# Side-chain substitutions in a nanobody designed against a Roseobacteraceae acylphosphatase

The target was an acylphosphatase from Roseobacteraceae.

Target sequence: MKARVTGRVQGVAFRAWTRSRADRLGLSGWVCNEDNGSVSALFDGQKGAVLAMIDELWEGPGAASVLDVQTEMVPHDDALSGFYIRY

Starting nanobody, numbered sequentially along its chain: QVQLVESGGGLVQAGGSLRLSCAASGITISDYAMGWYRQAPGKERELVAGILSFSGRTYYADSVKGRFTISRDNAKNTVYLQMNSLKPEDTAVYYCAAKSVLDGGYTYWGQGTQVTVSS

This is the structural model for those sequences.
């Protein structure tokens, strides 16, 4: 599942926080800052864990202020391994 | 048709308390990440507090931790914000939000309730 997170979400350790939570949930994928100030991510793994991760994105780290989380279902990719911050 | 109706705002002296309510219709609040946001004049809308839909875990902006408490009553389909030790800096319009964790990720907003904290 792809996600796009808007609000005050860059410069607040959002990507590191996301990686830590995704690792704990056993998810593969990536998280990336976008030029327009949003954060995008891909989460691949167990359906229950993906939904829990999307739920977690509404919280964010303590310095963040999340206004919206938009999601899109995407096909599973067996080539994904681990969870990375992408630049 | 989704409606979120906030109530409980008003004028209060610094150090006082208010309890905001958000009555929801057209959704079941336990299926949504519920939250409170606020916006002061000339400022961006900011997170105050939220409850995650699946875990039920609560989270707060640093500026309100220890003073505000979010809760929900699923039987009444209502979310609350207990605001204690209010400061003039808490003056804002407070909005209830219902946030989808399902495909699409849409947010529903209430019309807001004014909270004014006087010195």
């Amino acid at each position: 599942m792809k996600a796009r997170v808007t609000g005050r979400v860059q410069g607040v350790a959002f990507r590191a926080w996301t990686r830590s939570r995704a690792d704990r949930l056993g998810l593969s994928g990536w998280v990336c800052n976008e030029d327009n100030g949003s954060v995008s991510a891909l989460f691949d793994g167990q359906k229950g864990a993906v939904l829990a991760m999307i739920d977690e994105l509404w919280e964010g780290p303590g310095a963040a202020s999340v206004l919206d989380v938009q999601t899109e279902m995407v096909p599973h990719d067996d080539a994904l391994s681990g969870f990375y911050i992408r630049y | 048709q989704v409606q979120l109706v906030e109530s409980g705002g008003g004028l209060v002296q610094a150090g006082g308390s208010l309890r905001l309510s958000c009555a929801a219709s057209g959704i079941t609040i336990s299926d949504y990440a519920m939250g409170w946001y606020r916006q002061a004049p000339g400022k961006e809308r900011e997170l105050v507090a939220g409850i995650l839909s699946f875990s039920g875990r609560t989270y707060y902006a640093d500026s309100v931790k220890g003073r505000f408490t979010i809760s929900r009553d699923n039987a009444k389909n209502t979310v609350y914000l207990q605001m204690n030790s209010l400061k003039p800096e808490d003056t804002a319009v407070y909005y209830c939000a219902a946030k989808s964790v399902l495909d699409g990720g849409y947010t529903y907003w209430g019309q807001g309730t004014q909270v004014t904290v006087s010195s």

All structures here were modelled, and every effect on binding is a prediction drawn from them, not a measurement.

## 1. Candidate D103I

D103I replaced a CDR3 aspartate that only grazed the target's T71. Computed binding went up, and the candidate became the incumbent, the design against which the next was compared. The isoleucine packed against target residues M1, V50, L51, T71, E72 and M73, although the binder's L52 lost touch with target E56. This largely hydrophobic patch between helix and strand probably suited a nonpolar side chain better than a carboxylate, which is costly to strip of water.

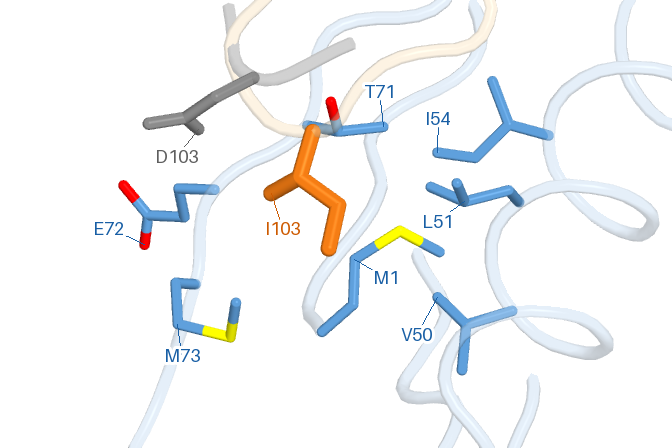
D103I, with the old side chain in gray, the new one in orange and target residues, including M1, V50, L51 and M73, in blue. Dashes in these pictures mark polar contacts in a single prediction; the discussion ignores those that don't recur across predictions.

## 2. Candidate L52K

L52K put lysine in place of a CDR2 leucine that lay against D55 on the target's helix. The substitution was predicted to be strongly deleterious and was discarded. No reliable binding mode emerged. Although the neighbouring target surface is acidic, this position may be too enclosed for a charged group.

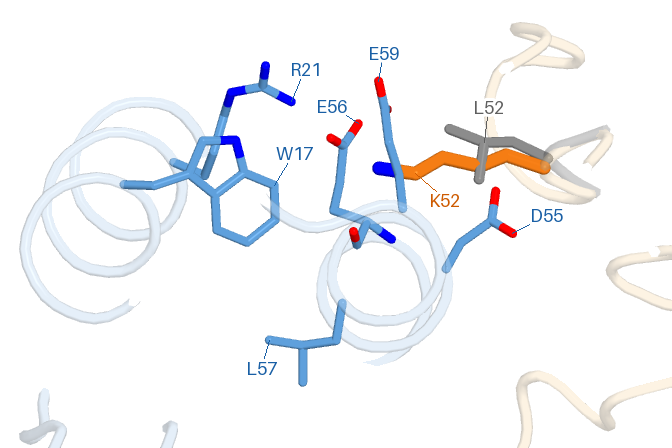
L52K laid onto the earlier pose, near target R21, D55, E56 and E59.

## 3. Candidate L52F

L52F exchanged the same leucine, resting on target D55, for phenylalanine. It ranked far worse, so leucine stayed. The model could not place this nanobody with confidence. Hydrophobicity alone was evidently insufficient, perhaps because a rigid ring needed more room than the site offered.

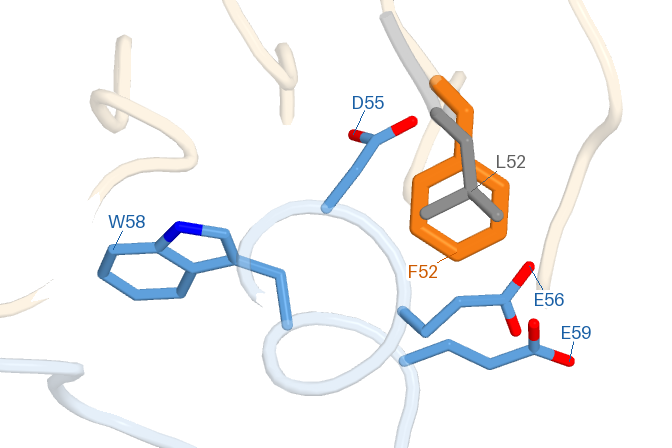
L52F laid onto the earlier pose, near target D55, E56, W58 and E59.

## 4. Candidate I103E

I103E introduced glutamate where the binder's isoleucine filled the patch around target M1, V50, L51 and M73. Computed binding fell sharply, and the incumbent stood. The complex had no dependable model. As with the original aspartate, a negative charge seemed poorly suited to these nonpolar neighbours.

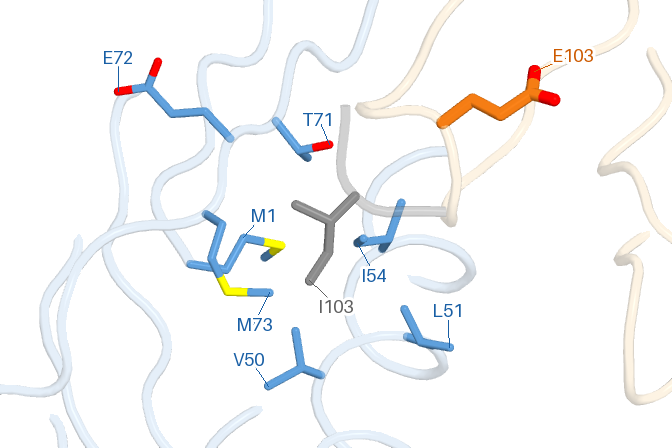
I103E laid onto the earlier pose, among target M1, V50, L51, I54 and M73.

## 5. Candidate G104D

G104D added an acidic side chain to a CDR3 glycine whose backbone hydrogen-bonded to target T71, including its main chain. This was predicted to destabilize the complex severely and was not kept. With no trustworthy pose, the cause can only be inferred: pairing so closely with the target's strand may require glycine's small size or conformational freedom.

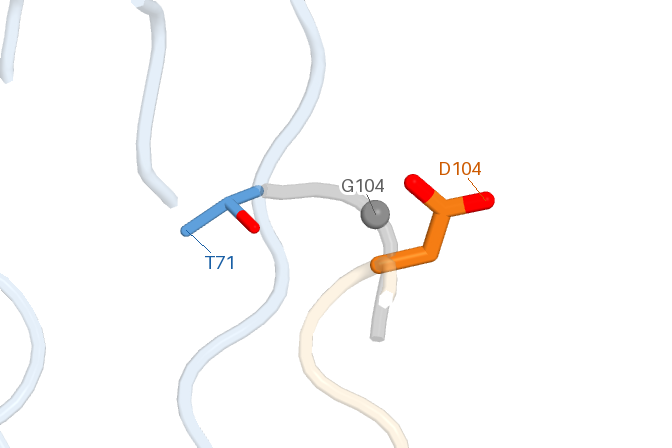
G104D laid onto the earlier pose, beside target T71.

## 6. Candidate Y59N

Y59N shortened a CDR2 tyrosine that hydrogen-bonded to the backbone of target W58 and lay against W58 and E59. By the score, the candidate was far inferior, and tyrosine was retained. Its placement on the target was uncertain. Asparagine can donate hydrogen bonds, but it probably lacked both the reach and the packing surface of tyrosine.

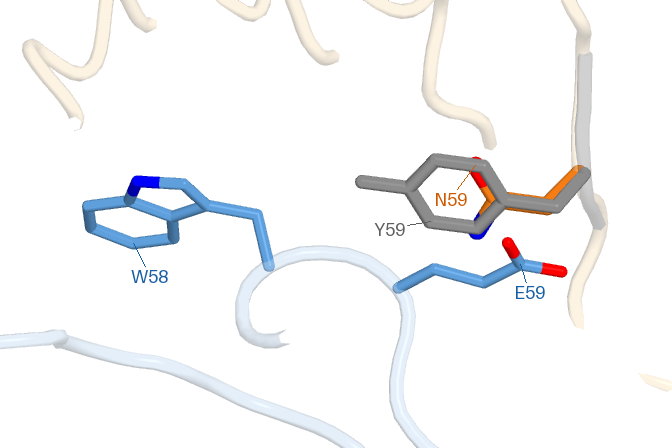
Y59N laid onto the earlier pose, beside target W58 and E59.

## 7. Candidate S100G

S100G removed the side chain of a CDR3 serine whose backbone hydrogen-bonded to target W58. The candidate ranked much worse and was dropped. That bond survived, but the binder's L47 and L102 lost their backbone hydrogen bonds to target S65 and T71, respectively, and its I103 drew away from target V50. Such scattered losses suggest that serine helped hold the loop in shape, whereas glycine loosened it.

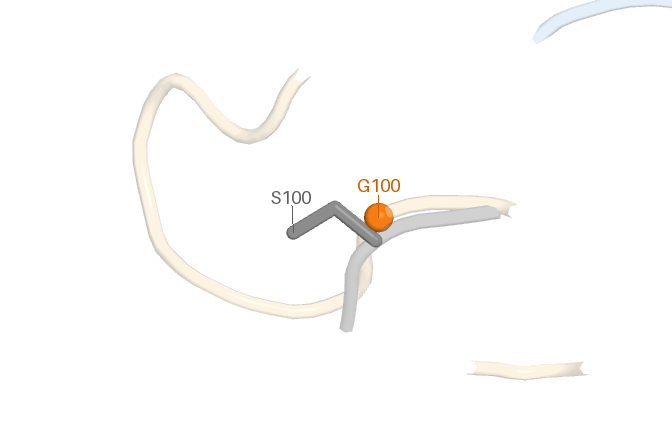
S100G, with no target residue close enough to be drawn.

## 8. Candidate K99R

K99R substituted arginine for a CDR3 lysine packed against target W58. It was predicted to be beneficial and passed into the incumbent. Arginine touched the same tryptophan, so the contacts alone did not explain the gain. Its flat, positively charged guanidinium group may sit more favourably against an indole ring.

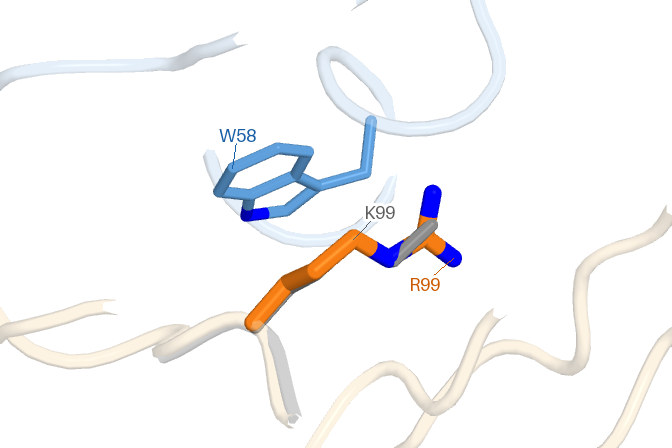
K99R beside target W58.

## 9. Candidate I103L

I103L swapped the binder's isoleucine, which touched target M1, V50, L51, T71, E72 and M73, for its isomer. Computed binding went down, and isoleucine remained. Leucine still reached M1, L51 and M73 but missed V50, T71 and E72. Shape therefore appeared to matter as well as hydrophobicity, with branching near the backbone giving the fuller fit.

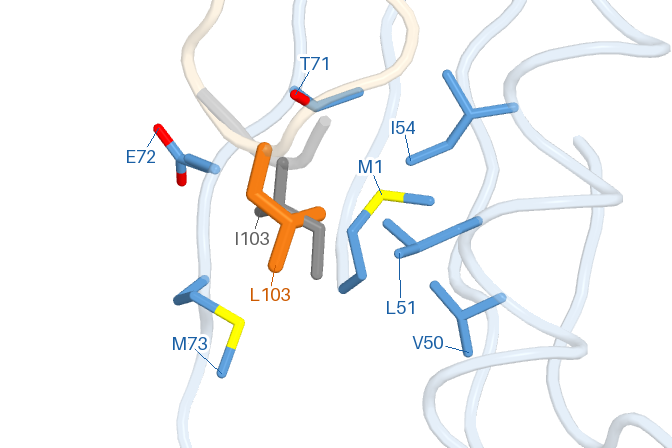
I103L among target M1, V50, L51, T71, E72 and M73.

## 10. Candidate F54L

F54L altered a CDR2 phenylalanine that covered target L51, A52 and D55 and hydrogen-bonded to D55 through its backbone. The predicted effect was neutral, leaving the incumbent in place. Leucine preserved all of this except the L51 contact. Elsewhere, the binder's L52 gained contact with target E59, while its R57 lost a salt bridge to target E56. The aromatic ring seemed dispensable.

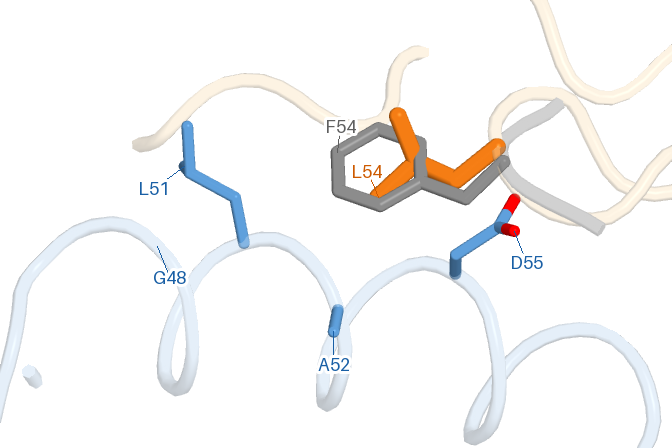
F54L near target G48, L51, A52 and D55.

## 11. Candidate Y59F

Y59F deleted the hydroxyl of the binder's tyrosine, which in the incumbent bonded to the backbone of target W58 and packed against E59. The candidate proved far inferior by the score and was set aside. The ring lay against both target residues, but the hydrogen bond was gone. Since only the hydroxyl differed, that bond probably supplied much of tyrosine's value.

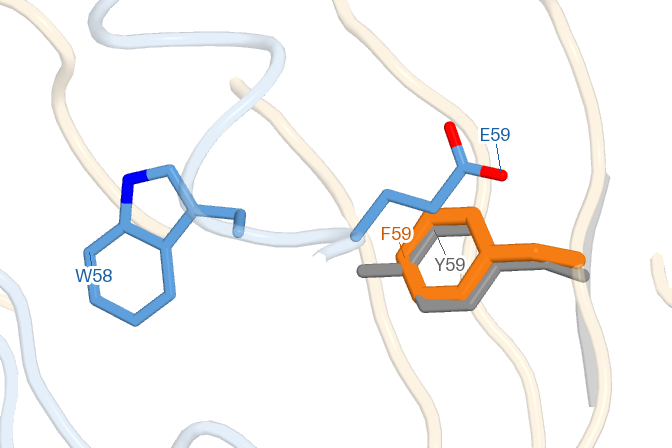
Y59F beside target W58 and E59.

## 12. Candidate G104T

G104T placed threonine at the binder glycine that paired with the backbone of target T71. A large drop in computed binding followed, so glycine was kept. Threonine scarcely reached T71, the hydrogen bonds disappeared, and the adjacent I103 lost its packing on target L51, T71 and E72. Together with G104D, this suggested that a side chain here pushes CDR3 off the strand.

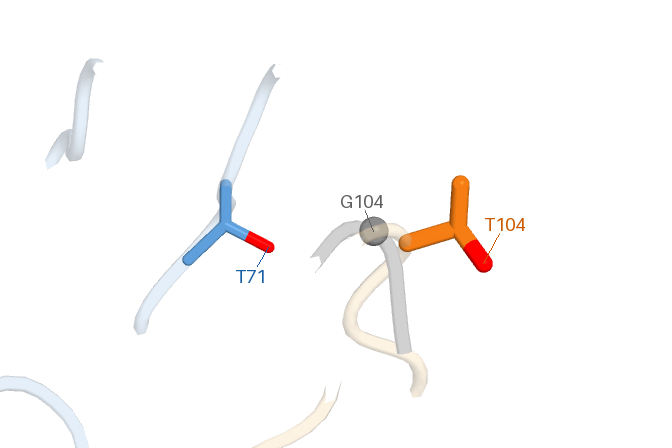
G104T beside target T71.

## 13. Candidate Y59M

Y59M put methionine in place of the binder tyrosine that bonded to the backbone of target W58 and touched E59. It ranked worse and was not adopted. Packing on E59 persisted without the hydrogen bond, again pointing to the hydroxyl. The contacts did not reveal why the penalty was milder than with phenylalanine or asparagine.

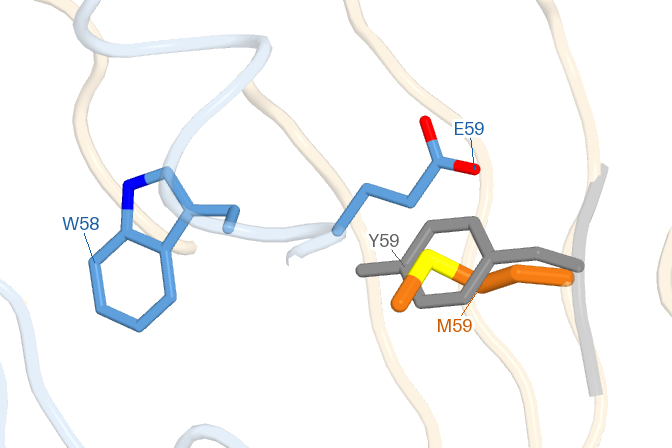
Y59M beside target W58 and E59.

## 14. Candidate S53R

S53R lengthened a CDR2 serine whose backbone hydrogen-bonded to target D55. The substitution was predicted to stabilize the complex and was carried forward alongside D103I and K99R. The backbone bond persisted, and the binder's L52 gained packing against target E59. Arginine formed no salt bridge in the model, so the gain may have reflected general attraction to the acidic helix or a small adjustment of the loop.

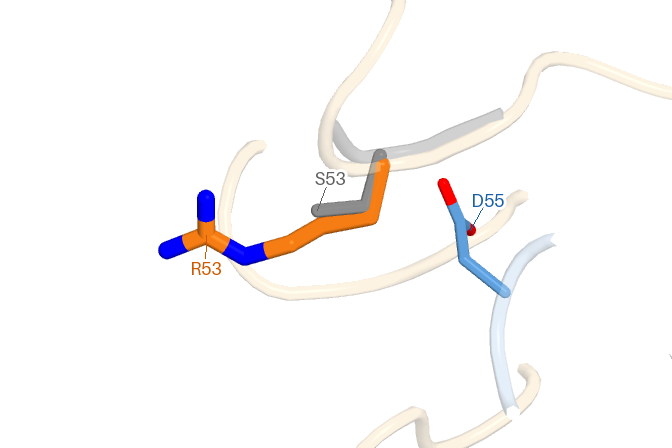
S53R beside target D55.

## 15. Candidate L102E

L102E introduced a charge at a CDR3 leucine that met target T71 through a backbone hydrogen bond. Computed binding was essentially unchanged, and the incumbent kept its leucine. Glutamate made the same bond. Unlike its neighbour at 103, this side chain probably faced the solvent, leaving the main chain to do the work.

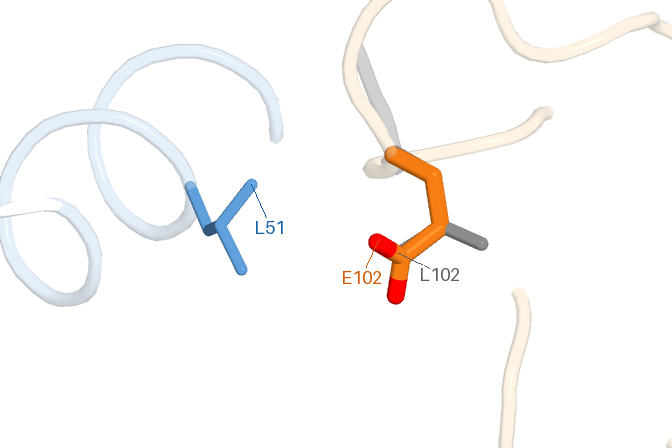
L102E near target L51.

## 16. Candidate R99I

R99I replaced the binder arginine lying against target W58 with isoleucine. The change was predicted to be highly deleterious, and arginine stayed. No convincing bound arrangement was found. Both lysine and arginine had been accommodated here, which suggested a need for length, positive charge or both beside the tryptophan.

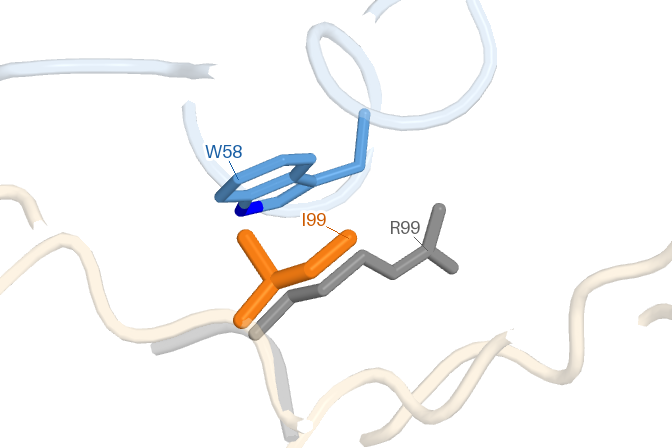
R99I laid onto the earlier pose, beside target W58.

## 17. Candidate F54I

F54I placed isoleucine at the binder phenylalanine that contacted target L51, A52 and D55. The candidate ranked about level with the incumbent and did not displace it. Isoleucine kept the L51 and D55 contacts and the backbone hydrogen bond but lost A52, while the binder's S55 gained a backbone bond to target D55. The position seemed tolerant of different hydrophobic shapes.

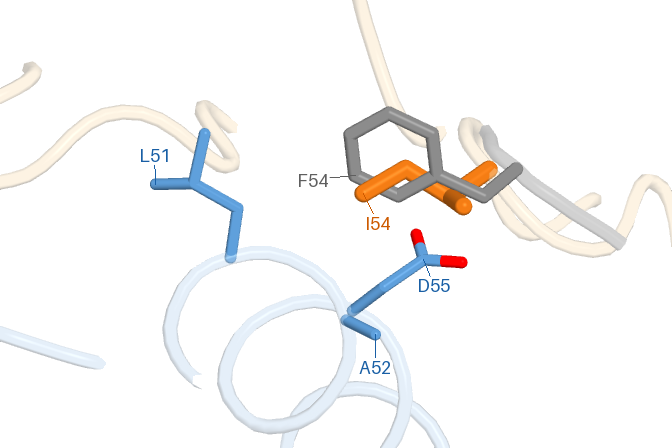
F54I near target L51, A52 and D55.

## 18. Candidate L52M

L52M exchanged the binder leucine, now packed against target D55 and E59, for methionine. It was predicted to be neutral and was not retained. Methionine touched D55 and E56 instead, and the binder's V101 gained contact with target I54. Being uncharged and flexible, it could probably adapt to a space that suited neither lysine nor phenylalanine.

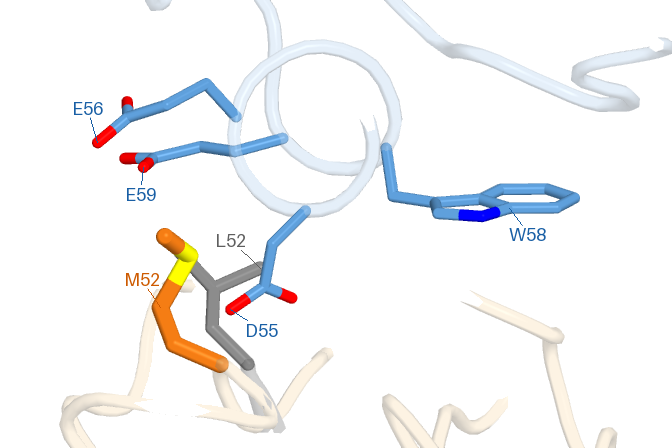
L52M near target D55, E56, W58 and E59.

## 19. Candidate F54L

F54L was tested again, now with the binder's R53 beside the phenylalanine that covered target L51, A52 and D55. The score made it neither superior nor inferior, so phenylalanine remained. As before, leucine lost L51 but kept A52, D55 and the backbone hydrogen bond, suggesting that the L51 contact contributed little.

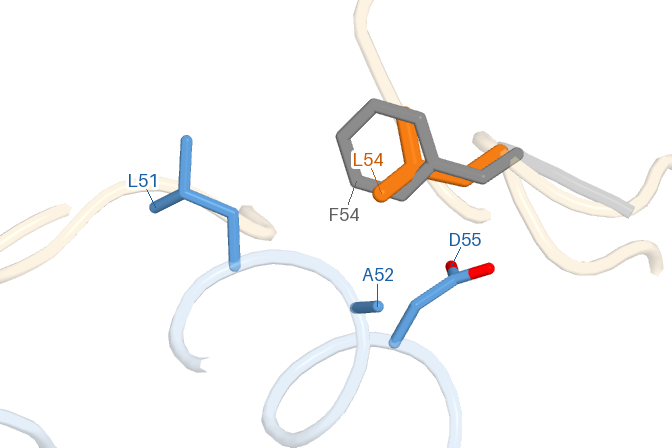
F54L near target L51, A52 and D55.

## The best design and what the target favours

The best design combined D103I, K99R and S53R. It ranked far better than the starting nanobody, and its interface was predicted with confidence.

Final sequence: QVQLVESGGGLVQAGGSLRLSCAASGITISDYAMGWYRQAPGKERELVAGILRFSGRTYYADSVKGRFTISRDNAKNTVYLQMNSLKPEDTAVYYCAARSVLIGGYTYWGQGTQVTVSS

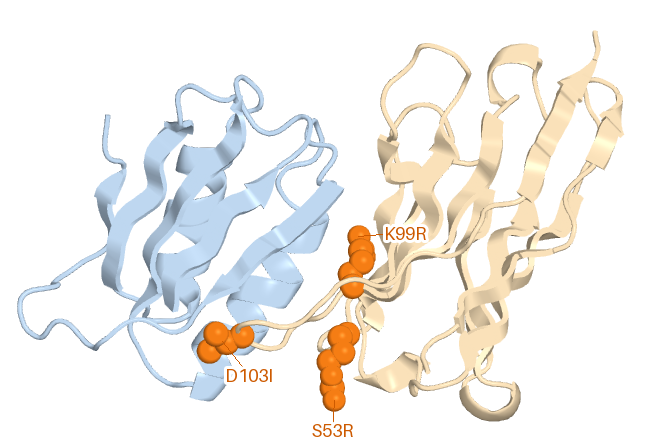
The final complex, with the target in pale blue, the binder in pale orange and side chains that differ from the start as orange spheres.

In the models, the binder spanned the target's helix from V50 to E59 and the nearby stretch from S65 to M73. Its framework residues Y37, R45 and L47 held target S65, V66 and L67, and its R57 formed a salt bridge with target E59, but none of these positions was varied.

In CDR3, the predictions favour isoleucine at 103 to fill the patch around target M1, V50, L51 and M73, and glycine at 104 to pair with target T71. They also favour arginine at 99 against target W58 and serine at 100, probably for loop shape. Binder position 102 worked through its backbone and accepted either leucine or glutamate.

In CDR2, they favour tyrosine at 59, whose hydroxyl reaches the backbone of target W58, arginine at 53 near target D55, and leucine or methionine at 52. Binder position 54 accepted phenylalanine, leucine or isoleucine about equally.

The binder changes predicted to be worth avoiding are an acidic residue at 103, a side chain at 104, glycine at 100, a shorter nonpolar residue at 99, lysine or an aromatic ring at 52, and the loss of tyrosine at 59.